Substitutions in a nanobody designed against the ribonuclease P protein

The target was the protein component of bacterial ribonuclease P: MKRKFRLRKSTEFQRVRRYGSSFAHPLIVLLALPNEQEFSRFGIAAGRSLGNAVHRNRAKRLMRAALQPLFRHVAPGWDVLLIARKPLLGASFPQIQSALSELSTRAKILTNAR

The starting binder was a nanobody (VHH): QVKLQQSGGGLVQPGGSLRLSCAASESISNALRLGWYRQAPGNQRELVATITGGGKLNYADSVKGRFTISRDNAKNTVYLQMNNLEPGDTAVYYCNLIFQPSRNSLDNYWGQGTQVTVSS

Computed backbone of the complex, before any changes:
Amino acid sequence: MKRKFRLRKSTEFQRVRRYGSSFAHPLIVLLALPNEQEFSRFGIAAGRSLGNAVHRNRAKRLMRAALQPLFRHVAPGWDVLLIARKPLLGASFPQIQSALSELSTRAKILTNAR
Amino acid sequence: QVKLQQSGGGLVQPGGSLRLSCAASESISNALRLGWYRQAPGNQRELVATITGGGKLNYADSVKGRFTISRDNAKNTVYLQMNNLEPGDTAVYYCNLIFQPSRNSLDNYWGQGTQVTVSS
Repeated sequence: MKRKFRLRKSTEFQRVRRYGSSFAHPLIVLLALPNEQEFSRFGIAAGRSLGNAVHRNRAKRLMRAALQPLFRHVAPGWDVLLIARKPLLGASFPQIQSALSELSTRAKILTNAR
Repeated sequence: QVKLQQSGGGLVQPGGSLRLSCAASESISNALRLGWYRQAPGNQRELVATITGGGKLNYADSVKGRFTISRDNAKNTVYLQMNNLEPGDTAVYYCNLIFQPSRNSLDNYWGQGTQVTVSS
């Protein structure tokens, strides 16, 4: 994912955490907030509750892989933060994909949701 | 549920002007963001112009100085004034209204789309 499509600065993550709308699934929390860019940006987080760095990095990789097929279907102008929850590490990849698809639909950020 | 009715648009020669309107069935005064997007055949939908609830304006670089977004809260209507139109502006234009009724919900409404064709 190109650098311009990433939430990078801590202030950007904090803005989405504070003001974004939150949609929870047992595996993932999705936060969404309109931005002032011509494109959408994505951030991925895994908290210390998931375990050590190996566990956290695996959770992030799984979420990035699940995001890939949805990336182009997200309408422009959204800041999206995906937060892994501990049960994600025990889920199959299709379950993670389904969770992300469900959350994106509930958040109404997809272009084909009209 | 908010319904959006778009009007304006059509066929225009290069250098011409059009004004797009988007009338909402409910108040727009509490919207988190109001905007116009466009999509040409074979392309992804792209941002054209937005107004935040705080009044901050954003324009795509390709339309700066030529397009103006505005709103009339009394008429629940968002406008896009398009001046000095170019063939590259040919697309279906969509209005978009976003509301955040709570920290656990987003309402994201799209208009039906209106065709703008700039032809020499």

Residues are numbered sequentially along each chain, not by an antibody scheme. All structures and effects on binding were computational predictions, and none was measured.

The target site centred on a largely nonpolar strand surface formed by S21, F23, A32, P34 and W78, which the binder covered with I98 and L106 of CDR3. Around it, binder Q100 and R103 hydrogen-bonded to the target's R17–S22 stretch, and binder R33 to the backbone of nearby loops. Binder K56 and D107 formed salt bridges with target E36 and K108, respectively. Each trial was compared with the best design so far, called the baseline.

Trial 1 combined T52S and N104Y, and predicted binding was greatly improved. In CDR2, the smaller serine gave up most of the threonine's contact with target E36. In CDR3, the tyrosine rested against target S22, which the asparagine had only grazed. Binder Y37 also gained a hydrogen bond to the backbone of target P76, and binder A60 met target E38. Neither substitution could be credited alone, and both entered the baseline.

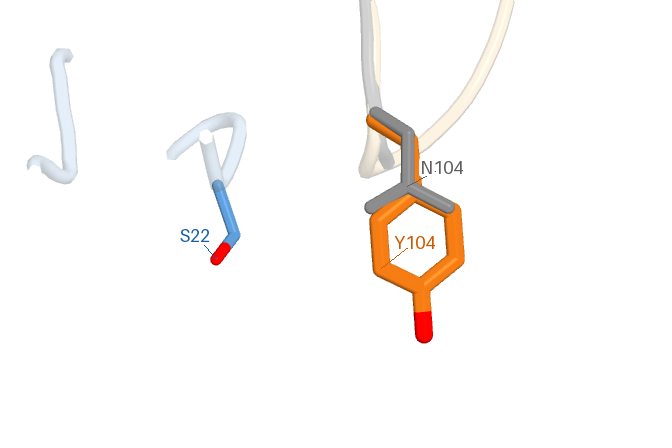
N104Y beside target S22, with the old side chain in gray, the new one in orange and the target in blue. Each close-up shows one of several predicted models, with close polar atoms joined by dashes; some don't hold up in repeat predictions, and the text doesn't count them.

Trial 2 introduced S105F, L106V and N108M, which greatly reduced predicted binding. No reliable complex was modelled. In the baseline, binder L106 lay against target S21, F23 and W78, while S105 and N108 hydrogen-bonded to target S21 and K108, respectively. Valine may have been too short to cover the patch, and methionine could not replace the asparagine's bond.

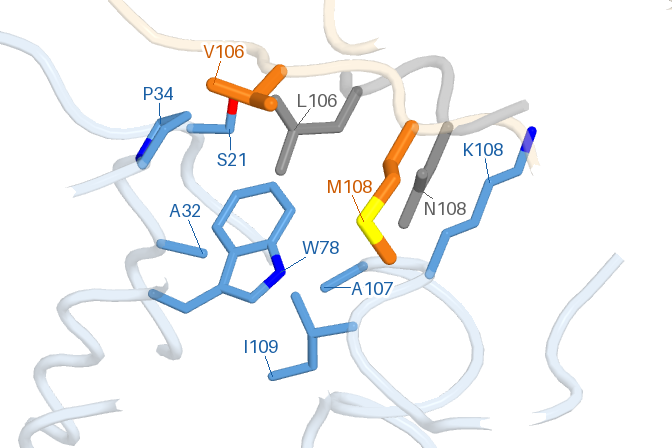
L106V and N108M near target S21, P34, W78 and K108.

In trial 3, R33L, K56Y and Y104H sharply reduced predicted binding, leaving the binder's placement uncertain. Binder R33, in CDR1, had bonded to the backbone of target N35 and G77, which a leucine side chain cannot do. K56Y removed the charge paired with target E36, and Y104H changed the ring lying on target S22. Any of these could have contributed.

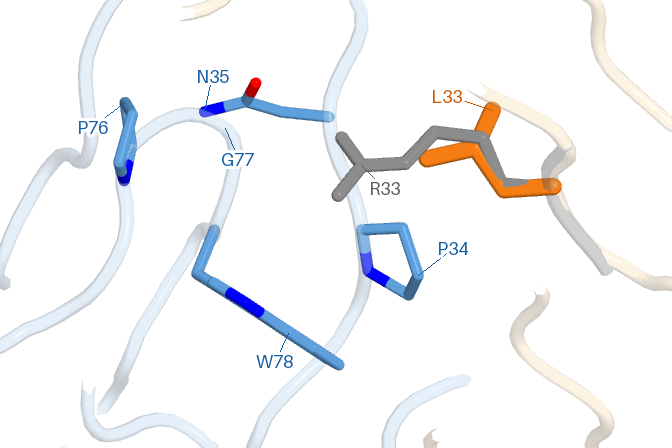
R33L near target P34, N35 and G77, with the variant laid onto the earlier design's pose.

Trial 4 paired R33T with S105L, and predicted binding was again greatly reduced. The model found no dependable arrangement. Threonine is polar, but probably lacked the reach to bridge target N35 and G77. Binder S105 had bonded to target S21 through its own backbone, so the effect of the leucine was less clear.

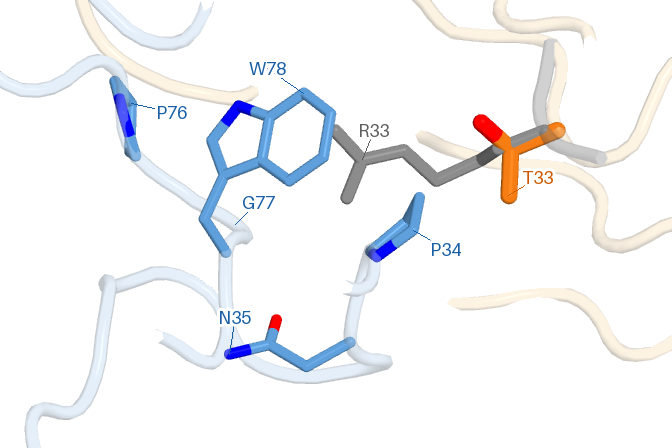
R33T near target N35 and G77, with the variant superimposed on the earlier design's pose.

Trial 5 tested L32F and D107I. Predicted binding was strongly reduced, and the complex was poorly defined. Isoleucine removed the charge needed for the salt bridge to target K108, while phenylalanine added bulk where binder L32 had touched target P34. The two effects could not be separated.

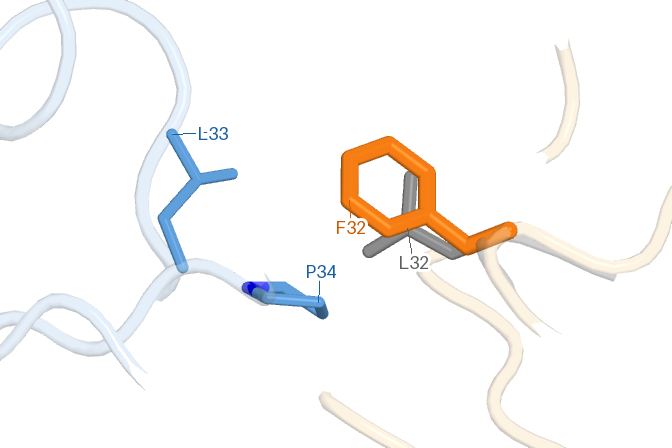
L32F beside target L33 and P34.

With R33S and N108G in trial 6, predicted binding was greatly reduced, and no convincing pose emerged. Both original side chains had bonded to the target backbone, the arginine at N35 and G77 and the asparagine at K108. Serine is much shorter than arginine and glycine has no side chain, so these links were probably lost.

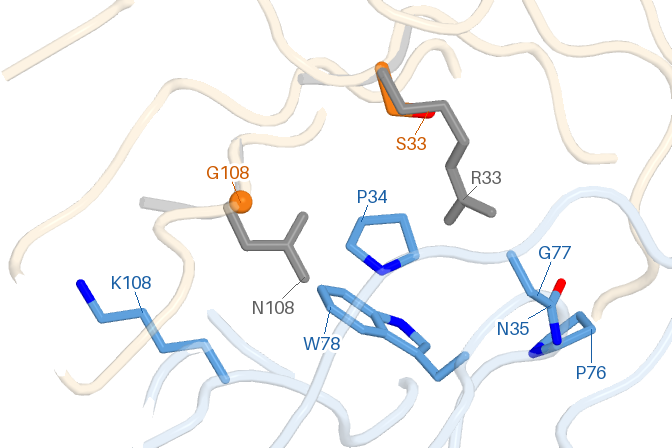
R33S and N108G near target N35, G77 and K108, with the variant laid onto the earlier design's pose.

Trial 7 made the single substitution L106F, and predicted binding was improved. Phenylalanine kept the leucine's contacts with target S21, F23 and W78 and its backbone bond to target K108, and also reached target A32 and P34. The larger aromatic side chain probably covered this nonpolar surface more fully. Elsewhere, binder R103 settled against target Y19, while binder Y37 lost its bond to target P76. L106F joined the baseline.

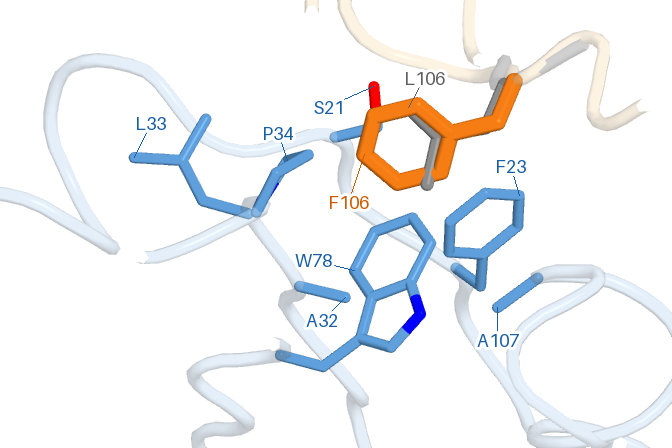
L106F among target S21, F23, A32, P34 and W78.

Trial 8 brought together L57I, Q100R and Y104G, which greatly reduced predicted binding. The binder could not be placed reliably. Its Q100 had bonded to target S21 and the backbone of target Y19, a geometry that the longer arginine may not have matched. Glycine removed the ring on target S22 and may have loosened CDR3. Binder L57 had made no lasting contact.

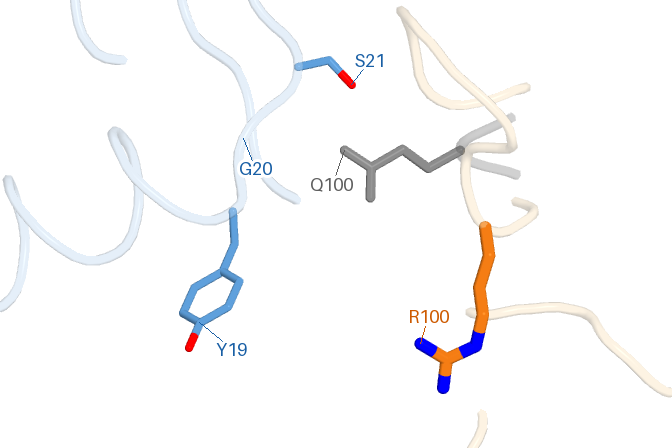
Q100R beside target Y19, G20 and S21.

Trial 9 brought in N30S, I98L and Y104N, which improved predicted binding. The restored asparagine now lay against target S21 and S22 and bonded to the S22 backbone, so tyrosine was evidently not required. Leucine touched target P34 and W78 as isoleucine had, and binder position 30 made no steady contact in either form.

Other contacts shifted as well. Binder R103 gained bonds to target Y19 and S21, and binder R45 met target T111. Binder R33 left target P34, and binder Q44 and Q100 lost their bonds to the target backbone. A better seating of CDR3 may explain the gain, although no substitution was isolated. All three were carried forward.

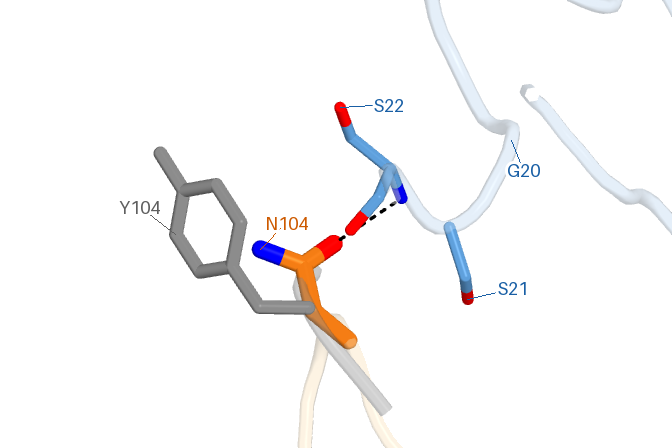
Y104N beside target G20, S21 and S22.

In trial 10, Y59E, S105T and N108K strongly reduced predicted binding and gave no trustworthy pose. The lysine replaced an asparagine bonded to the backbone of target K108, and the glutamate replaced a tyrosine that skimmed target E38. Each may have brought like charges together. Binder S105 had no persistent contact in this baseline.

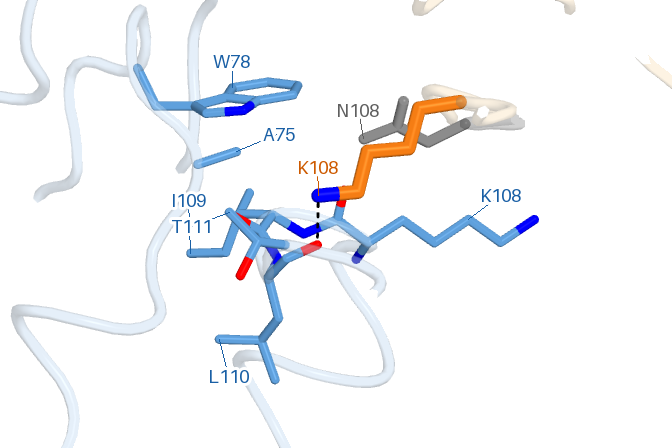
N108K near target W78, K108 and T111.

Trial 11 combined Y59H, L98F and S105G, and predicted binding was greatly reduced. Binder F98 still touched target W78 but lost the leucine's contact with target P34. The new histidine and glycine only brushed target E38 and F23, respectively. Binder Q100 and R103 lost bonds to target S21 and R18, and binder Q44 left target R72. An oversized ring or a more flexible loop could have disturbed the fit.

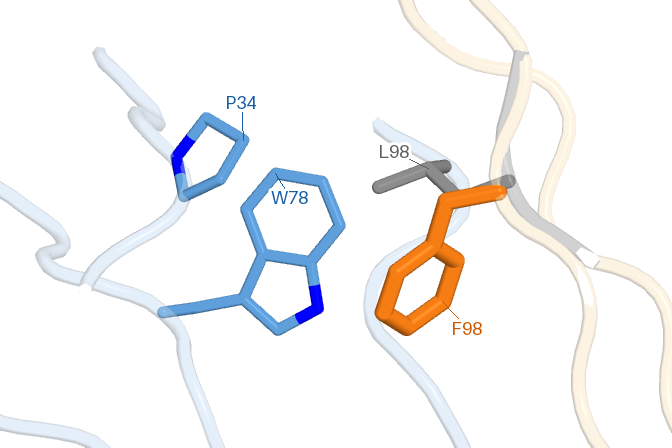
L98F beside target P34 and W78.

Trial 12 tested S52T, K56R and N104S. Predicted binding was sharply reduced, with no well-defined complex. Serine may have been too short to reproduce the asparagine's contacts with target S21 and S22. Near target E36, arginine preserved the positive charge and threonine restored the starting residue, so the earlier contacts offered no clear explanation there.

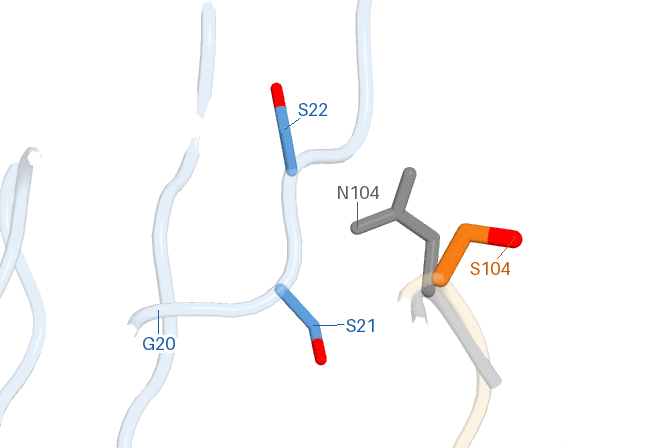
N104S beside target G20, S21 and S22.

G54D, L98I and F106L, in trial 13, greatly reduced predicted binding and left the pose unresolved. F106L reversed a favorable substitution on the target's nonpolar patch, but binder I98 and L106 had both been tolerated earlier. The aspartate may therefore have contributed by restricting the CDR2 backbone or adding charge, although binder G54 had no stable target contact.

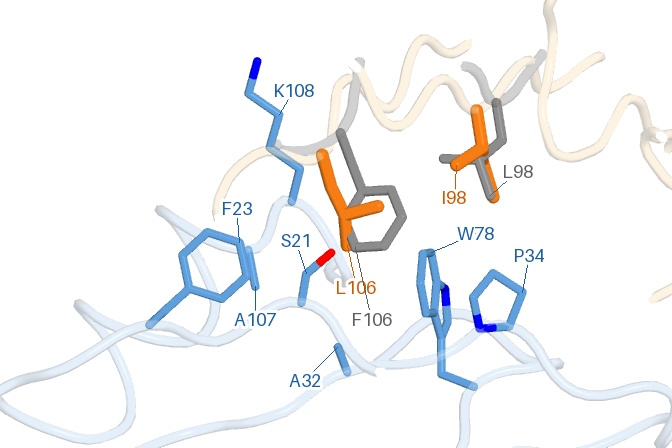
F106L and L98I near target F23, P34 and W78.

Trial 14 introduced N58L, L98K and N104H, and predicted binding was strongly reduced. No reliable pose was found. Lysine put a charge where leucine had covered target P34 and W78, which was probably costly. The other substitutions replaced asparagines that had bonded to the backbone of target E36 and S22.

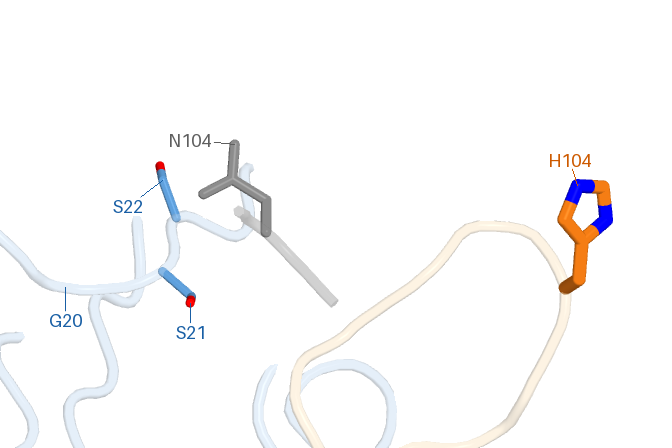
N104H near target G20, S21 and S22, with the variant laid onto the earlier design's pose.

Trial 15 made only R103V, which greatly reduced predicted binding. The arginine had bonded to the backbone of target R18, Y19 and G20, where a helix ends, whereas valine made no steady contact. Binder N104 also stopped packing against target S22. A long, positively charged hydrogen-bond donor probably suited the carbonyl groups exposed at this helix end.

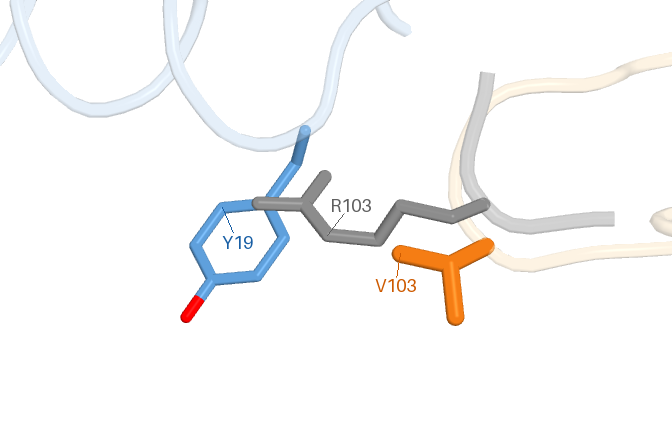
R103V near target Y19, with the old binder laid onto the new pose.

In trial 16, R33N, R103G and N104G greatly reduced predicted binding, and the binder had no dependable placement. The glycines removed the side chains bonded along the target's R18–S22 stretch, while asparagine was probably too short to span target N35 and G77.

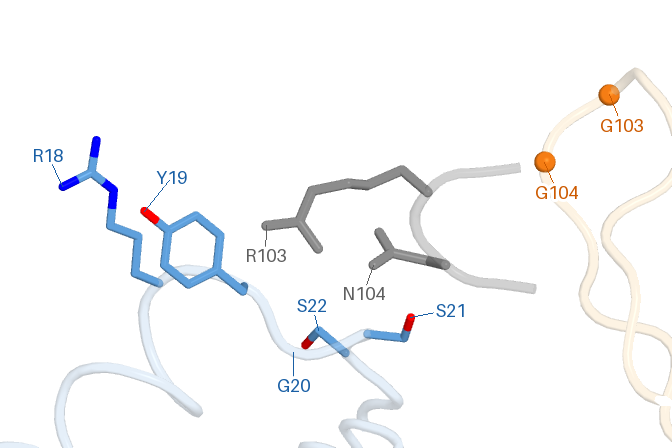
N104G and R103G near target R18 through S22, with the variant laid onto the earlier design's pose.

The best design came from trial 9 and differed from the start by N30S, T52S, I98L and L106F. Its interface was modelled with confidence, and its predicted binding was greatly improved over the start.

Its sequence was: QVKLQQSGGGLVQPGGSLRLSCAASESISSALRLGWYRQAPGNQRELVATISGGGKLNYADSVKGRFTISRDNAKNTVYLQMNNLEPGDTAVYYCNLLFQPSRNSFDNYWGQGTQVTVSS

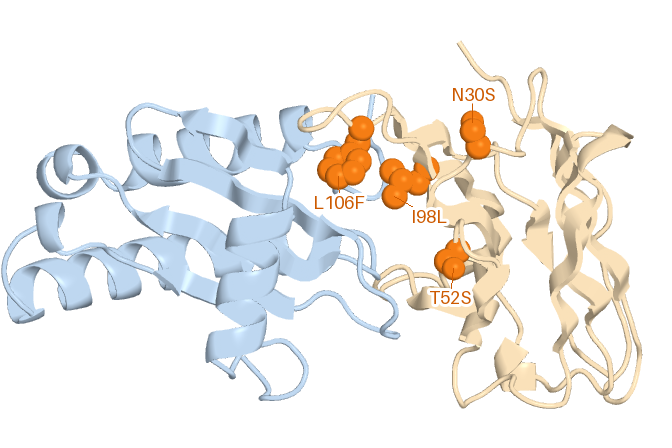
The final complex, with the target in pale blue, the binder in pale orange and the side chains that differ from the start as orange spheres.

Against this target, the predictions favored a closely fitted nonpolar centre, with binder F106 over target F23, P34 and W78 and an aliphatic residue such as L98 beside it. They also favored binder R103 bonding to the backbone of target R18–G20. The preferences at binder positions 103 and 106 were the best supported, because single substitutions isolated them.

Around that centre, the favored design used polar side chains to hold the target backbone, through binder R33, N58, N104 and N108. Binder Q100 bonded to target S21, binder K56 paired with target E36, and framework residues extended the contact surface. The combined substitutions suggested, less certainly, what to avoid in the binder: shortening R33, placing a charge or an aromatic ring at position 98, adding glycines to CDR3, and setting like charges near target E38 or K108.